Designing a minibinder against a DUF3303 domain-containing protein

The binder covered a mostly helical surface of its target, a DUF3303 domain-containing protein from Chloroflexota. Isoleucine, leucine and phenylalanine side chains formed a hydrophobic strip there, with charged and polar residues alongside. All structures and binding outcomes here were computed, and none was measured.

Target sequence: MLHMVMLNHTSDNCPGVSIPIRDRVLTMFNTLEEVLSKHSCSLVGSWINKSSHVSFFLVEGPDAHAVDSLIVDFGLAVWNHAVIYPVMEFEQAVTGLPTG

Starting binder, 84 residues: GFTEEERSTIRMFRVMSNFSLRRMARGTEAQRARAEASYRSFLRGMAREPLSPRVRRELRRIAAELGIDLAKYLSPEDLALMYQ

Computed backbone of the complex, before any changes:
């Protein structure tokens, strides 16, 4: 099941300015596949808007609790406010609509 | 030795290069192409950072260790920056 994870951090709590935060991010990338597998998740894509300090992770996982545990295990909750949105592809949403 | 900021930059280069190599080696053709495009963008940014010649030399050493041909990913202009 797809989940869009939105993460937001303050400007002073950013990997661009904080070496400890940057180290957390680098550890996450260095262990990405291992931690994803541990939580039965996979990463579909990731994006960042640098000016707003907001990032997005599109995660395939069994449920929101698995995705939440993944976010905590990556250490992302230490320096981000996180929101998890269950999502589906638009085509899936429209094919479930009643027809006449 | 390298300063704390320089060590952080060097670690970032190594970690992101390893991550990118794994992504370029796996997945669908489309996923691999996106990984390559992302790595090209990363290297371009790294080449344009105001880094000391000593730091640039260390980045080139790491690329060689990882089997990365920087000329494959960087324009001639950006590649020249990596040798300054």

The starting design met the target through its first helix. At one end, binder E4 and S8 rested against target I19, while target R22 formed a hydrogen bond with binder S8 and a salt bridge with binder E5. Binder R11 paired with target D23, hydrogen-bonded to its backbone and to target T27, and touched target L26. Further along, binder M12, V15, M16 and F19 together covered target L26, F29, N30 and L32. At the far end, the binder's own R22 made a salt bridge with target E33 and a hydrogen bond to the backbone of target F29.

Each candidate was made by mutating the parent sequence, meaning the best binder design up to that point.

With R11L+M12Q, predicted affinity was far lower than for the starting design. Binder R11 had engaged target D23, L26 and T27, and binder M12 had covered target L26, but this candidate could not be placed reliably. Losing the charge or putting an amide against leucine could each have been responsible.

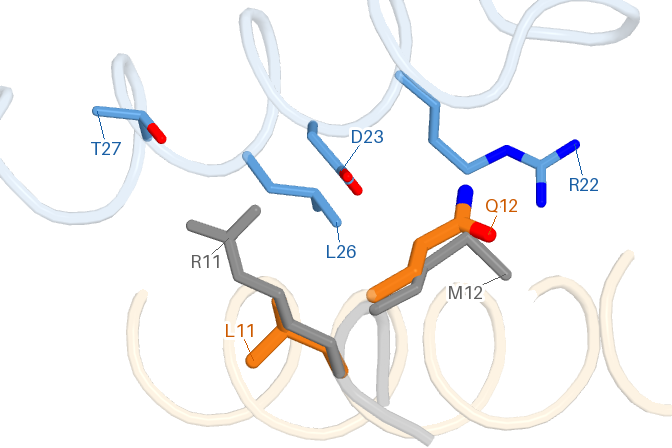
R11L+M12Q is shown with old side chains in gray, new ones in orange, and target R22, D23, L26 and T27 in blue. In every panel, a dashed line is a polar contact in that particular model; the discussion ignores those that don't recur across predictions.

M12V was predicted to bind more tightly and became the parent sequence. Valine kept methionine's contact with target L26 and also lay against target R22. Its compact, branched shape probably fitted well enough to offset losses nearby: binder R11 no longer bonded to target T27, binder V15 left target F29, and binder M16 left target L26.

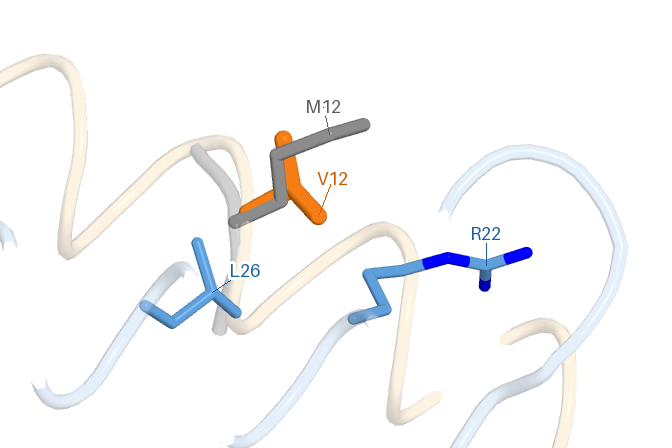
M12V is shown beside target R22 and L26.

Computed binding went down sharply with R11Q+F19L. Glutamine touched target L26 but lacked arginine's salt bridge to target D23, and leucine reached target F29 but not L32. Although binder V15 regained target F29, the helix had lost contacts toward either end, and their effects could not be separated.

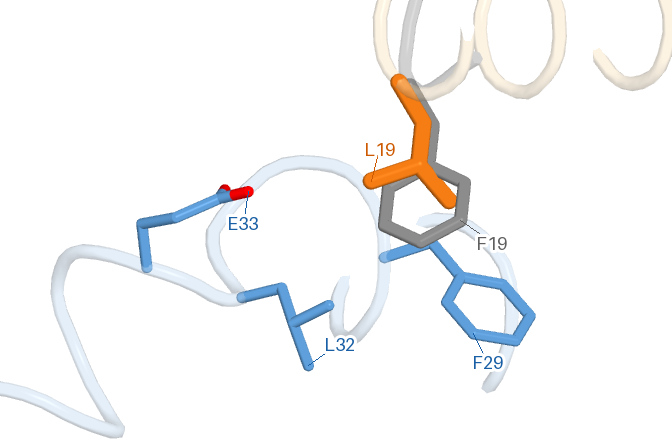
F19L appears with target F29, L32 and E33.

S8M+V15M was expected to be a much weaker binder. In the parent sequence, S8 met target I19 and R22, and V15 met target L26 and N30. No dependable arrangement emerged for the candidate, perhaps because long methionines crowded places where small residues had sat.

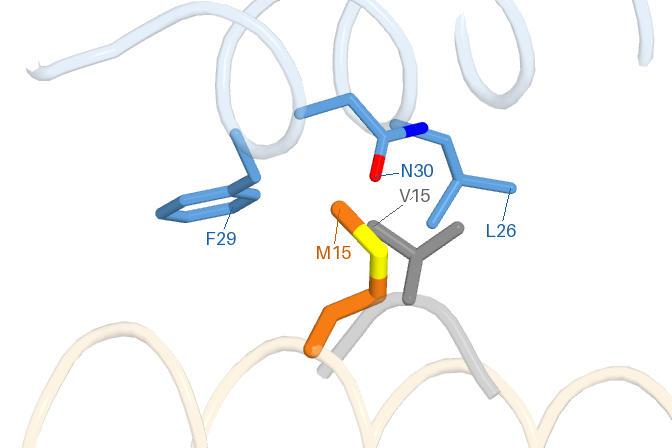
V15M is drawn near target L26, F29 and N30.

V15L alone made the modelled interaction far weaker. Valine's packing against target L26 and N30 gave way to an uncertain placement of the whole binder. Since leucine is also hydrophobic and just one carbon larger, this suggested that shape mattered here.

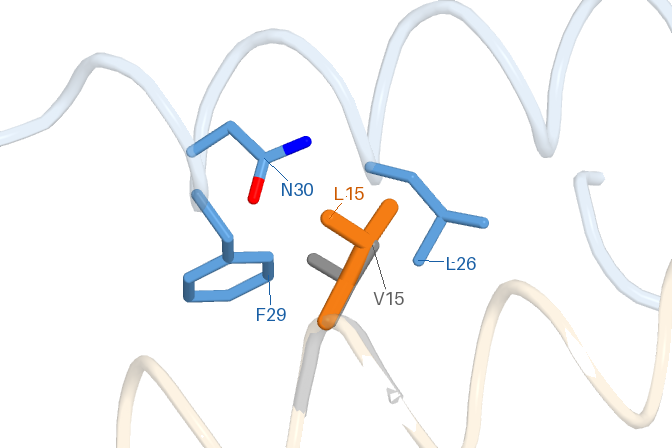
V15L is overlaid on the parent sequence's pose, with target L26, F29 and N30.

Predicted affinity fell a long way with R22I. The binder's arginine had bonded to target E33 and the backbone of target F29, whereas isoleucine found no lasting partner. A short hydrocarbon side chain offers neither charge nor a hydrogen-bond donor, which probably explained the loss.

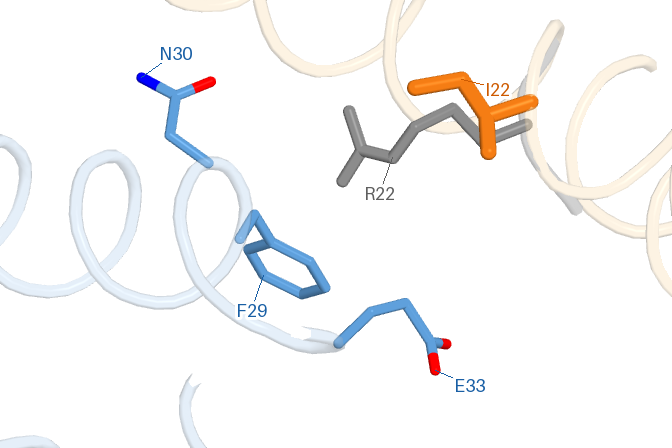
Binder R22I is shown with target F29, N30 and E33.

S8W+M16V was predicted to bind much more weakly. It replaced the serine that bonded to target R22 and the methionine that lay on target F29, and the resulting complex was too uncertain to interpret. Tryptophan's bulk and valine's shorter reach were both plausible causes.

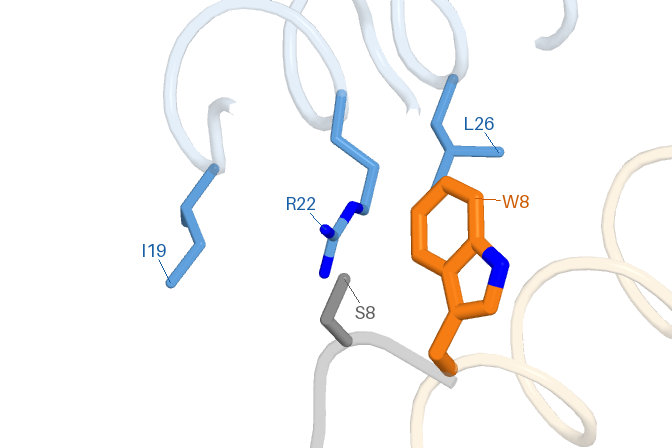
S8W appears beside target I19, R22 and L26.

For E5Q+F19V, computed binding dropped steeply. Binder E5's salt bridge with target R22 gave way to glancing contact with target I19 and R22, and valine at binder position 19 kept target F29 but missed L32. Binder M16 regained target L26, while binder R22 lost its backbone hydrogen bond. Either mutation may have driven the decline.

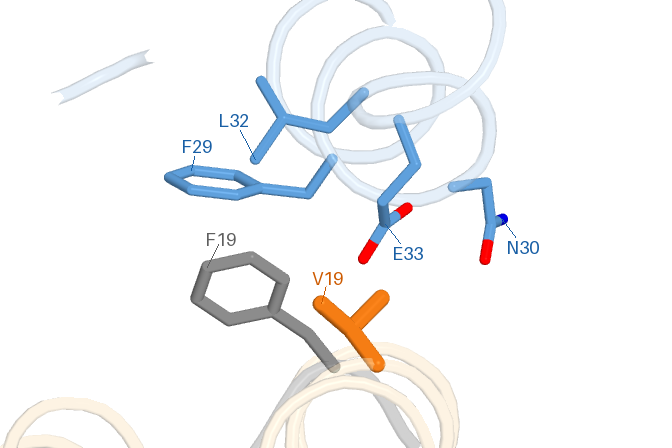
F19V is shown among target F29, N30, L32 and E33.

F19R lowered predicted affinity, though less severely. Arginine still lay against target F29 but lost phenylalanine's contact with target L32. The salt bridge to target E33 passed from binder R22 to binder R26, and binder R11 recovered its bond to target T27. These polar gains may have partly compensated for poorer hydrophobic coverage.

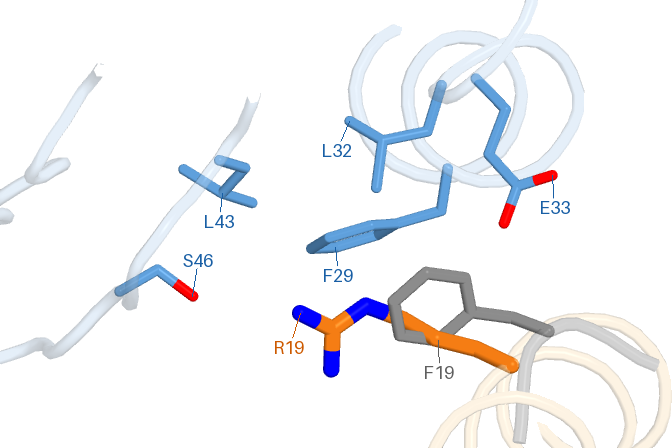
F19R is drawn with target F29, L32, E33, L43 and S46.

The modelled interaction got much weaker with V15Y. The candidate had no trustworthy position on the target, so new contacts could not be read. A phenol ring was probably too large for the space valine had occupied against target L26 and N30.

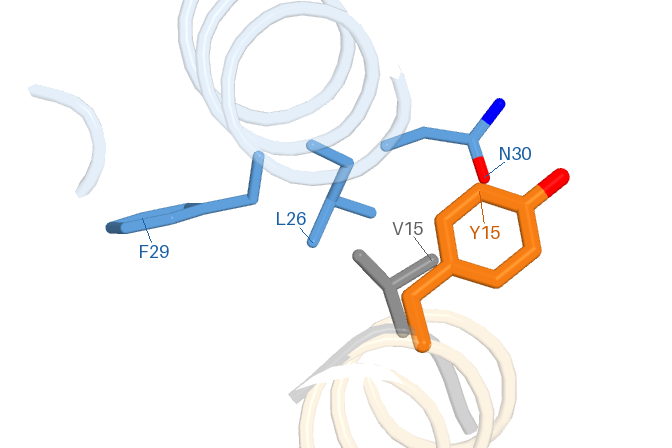
V15Y appears next to target L26, F29 and N30.

V12A+F19I was expected to be a far weaker binder. Binder V12 had covered target R22 and L26, and binder F19 had covered target F29 and L32. With both reduced in size, no convincing complex formed in the model, possibly because too little hydrophobic surface remained.

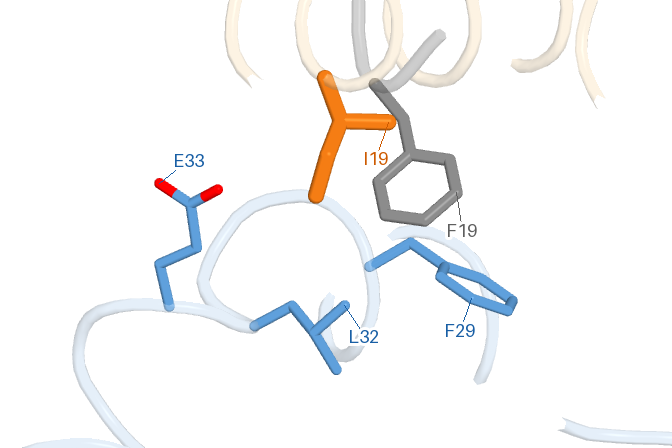
F19I is shown against target F29, L32 and E33.

R26D left computed binding about the same, and the parent sequence was retained. This binder arginine, in the loop after the first helix, had only grazed target E33, and aspartate made no persistent contact. Tolerance of a charge reversal suggested that the position contributed little.

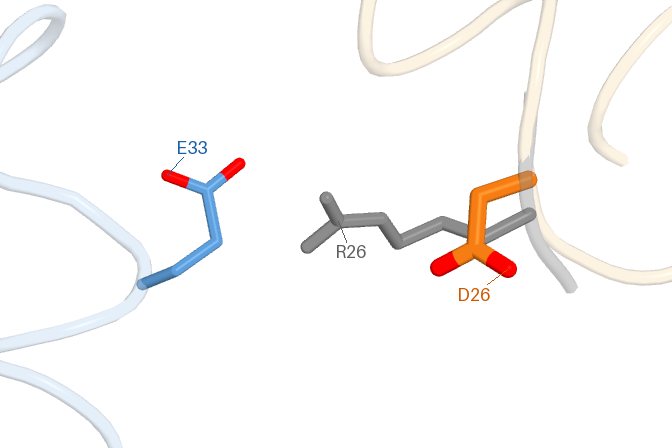
R26D is drawn with target E33.

Predicted affinity was much lower for S8W+F19V. Tryptophan lay on target R22 and L26, without serine's hydrogen bond or its contact with target I19, and valine fell short of target L32. Binder E4 also left target I19, binder V12 left target R22, and binder R22 lost its backbone bond. New contacts from binder V15 to target F29 and from binder R23 to the backbone of target L43 hinted at a helix that had shifted unfavorably.

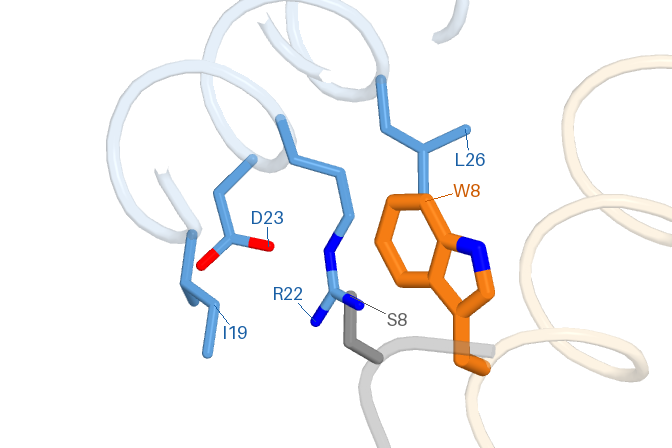
S8W is shown among target I19, R22, D23 and L26.

V15A was predicted to bind far more weakly. Alanine lacks the branches that valine had set against target L26 and N30, and the binder's placement became unreliable. Smaller and larger residues had now both fared badly, implying a close fit around valine.

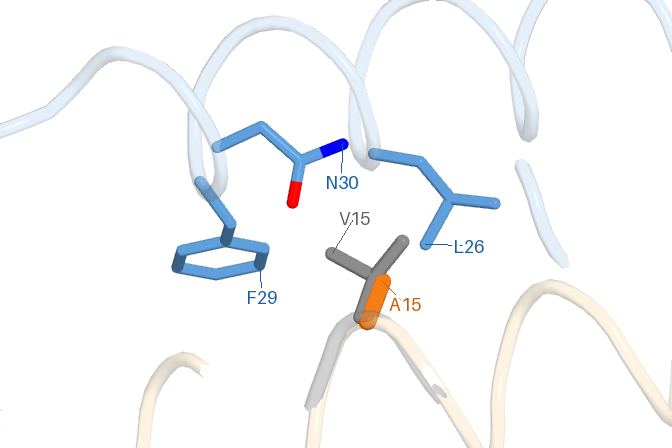
V15A appears with target L26, F29 and N30.

Computed binding went up with R26N+R34K, and both mutations joined M12V in the parent sequence. Asparagine in the loop gave up arginine's faint contact with target E33. In the second helix, lysine brushed target V44 and G45, on a strand, where arginine had made no stable contact. Such marginal changes did not explain the gain, and neither mutation could be credited alone.

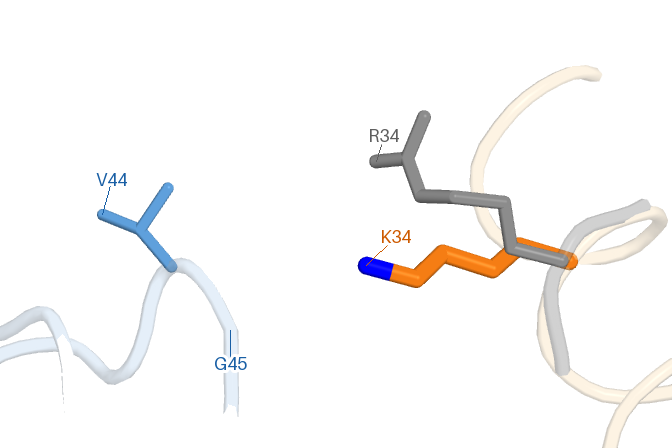
R34K is shown near target V44 and G45.

V12E made the modelled interaction much weaker than that of the new parent sequence. Glutamate kept valine's contact with target L26 but lost target R22, despite its complementary charge. Binder R11 picked up target L26 and T27, apparently too little to offset a carboxylate on the hydrophobic strip.

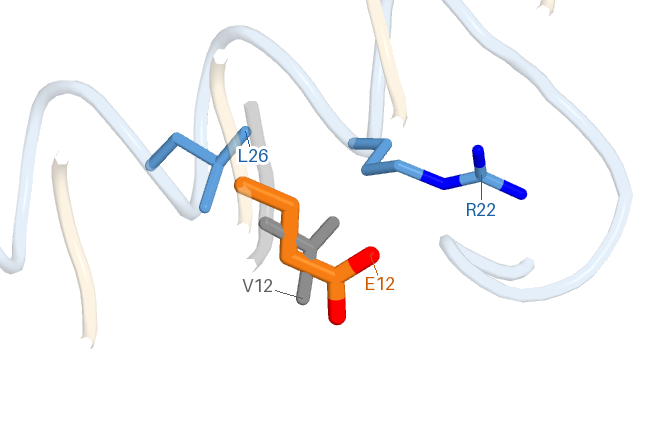
V12E is drawn beside target R22 and L26.

R22K+K34F gave a far lower predicted affinity. Lysine at binder position 22 preserved the charge but held neither target E33 nor the backbone of target F29. Phenylalanine lost the light touch on target V44 and G45, while binder R11 gained target L26. Together with R22I, this suggested a need for arginine's reach and guanidinium group, although K34F may have contributed.

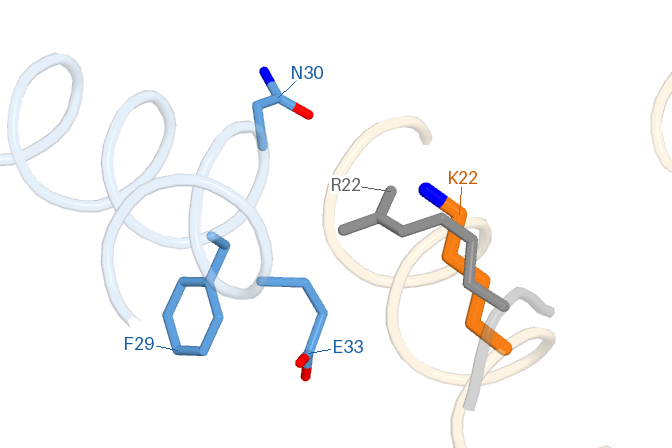
Binder R22K appears with target F29, N30 and E33.

With R23N, computed binding went down a great deal. Binder R23 had only skimmed target E33, and asparagine made no regular contact, but neighboring binder R22 also lost its hydrogen bond to the backbone of target F29. The arginine at position 23 may therefore have helped hold its neighbor in place.

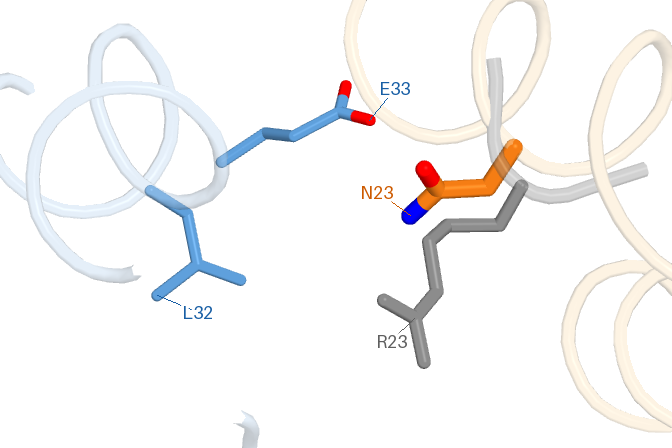
R23N is shown near target L32 and E33.

S8R+R11A was expected to bind much more weakly. It removed the serine that met target I19 and R22 and the arginine that paired with target D23, and no reliable complex was obtained. The missing salt bridge, or a large cation beside target R22, could have been the cause.

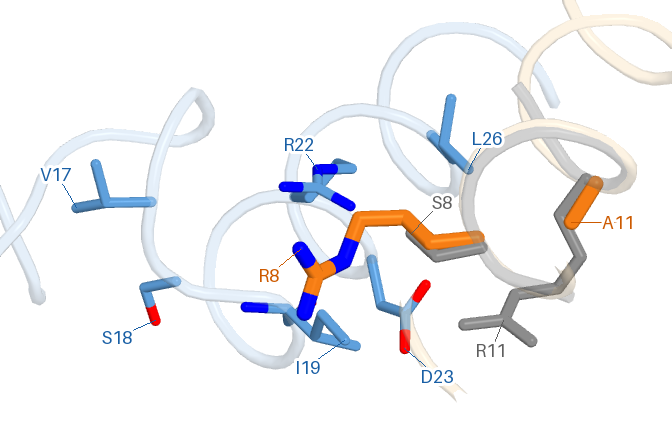
S8R+R11A is overlaid on the parent sequence's pose, with target V17, S18, I19, R22, D23 and L26.

The best design overall carried M12V+R26N+R34K. Its interface was modelled with confidence, and its predicted affinity was far higher than that of the starting design.

Final sequence: GFTEEERSTIRVFRVMSNFSLRRMANGTEAQRAKAEASYRSFLRGMAREPLSPRVRRELRRIAAELGIDLAKYLSPEDLALMYQ

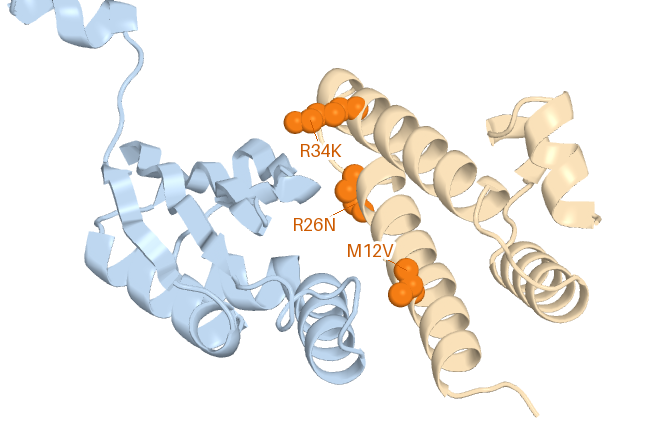
The whole final complex is shown with the target in pale blue, the binder in pale orange, and side chains that differ from the start as orange spheres.

The predictions favored a helix with closely fitted hydrophobic residues in the middle. Valine was preferred at binder position 12, against target R22 and L26, and at position 15, against target L26 and N30. Binder M16 covered target F29, and binder F19 spanned target F29 and L32, which no replacement was seen to do. Methionine 16 was changed only alongside another mutation, so its importance was less certain.

Around this core, the predictions favored complementary polar groups, most clearly arginine at binder position 22 for target E33 and the F29 backbone, with binder R23 beside it. Evidence from paired mutations also supported keeping binder E5 and a small, hydrogen-bonding S8 opposite target R22, and binder R11 opposite target D23. At the periphery, binder N26 and K34 were favored as a pair. The changes to avoid, by these predictions, were resizing binder V15, placing charge at position 12 or 19, adding bulk at position 8, and shortening the arginines at positions 11, 22 and 23.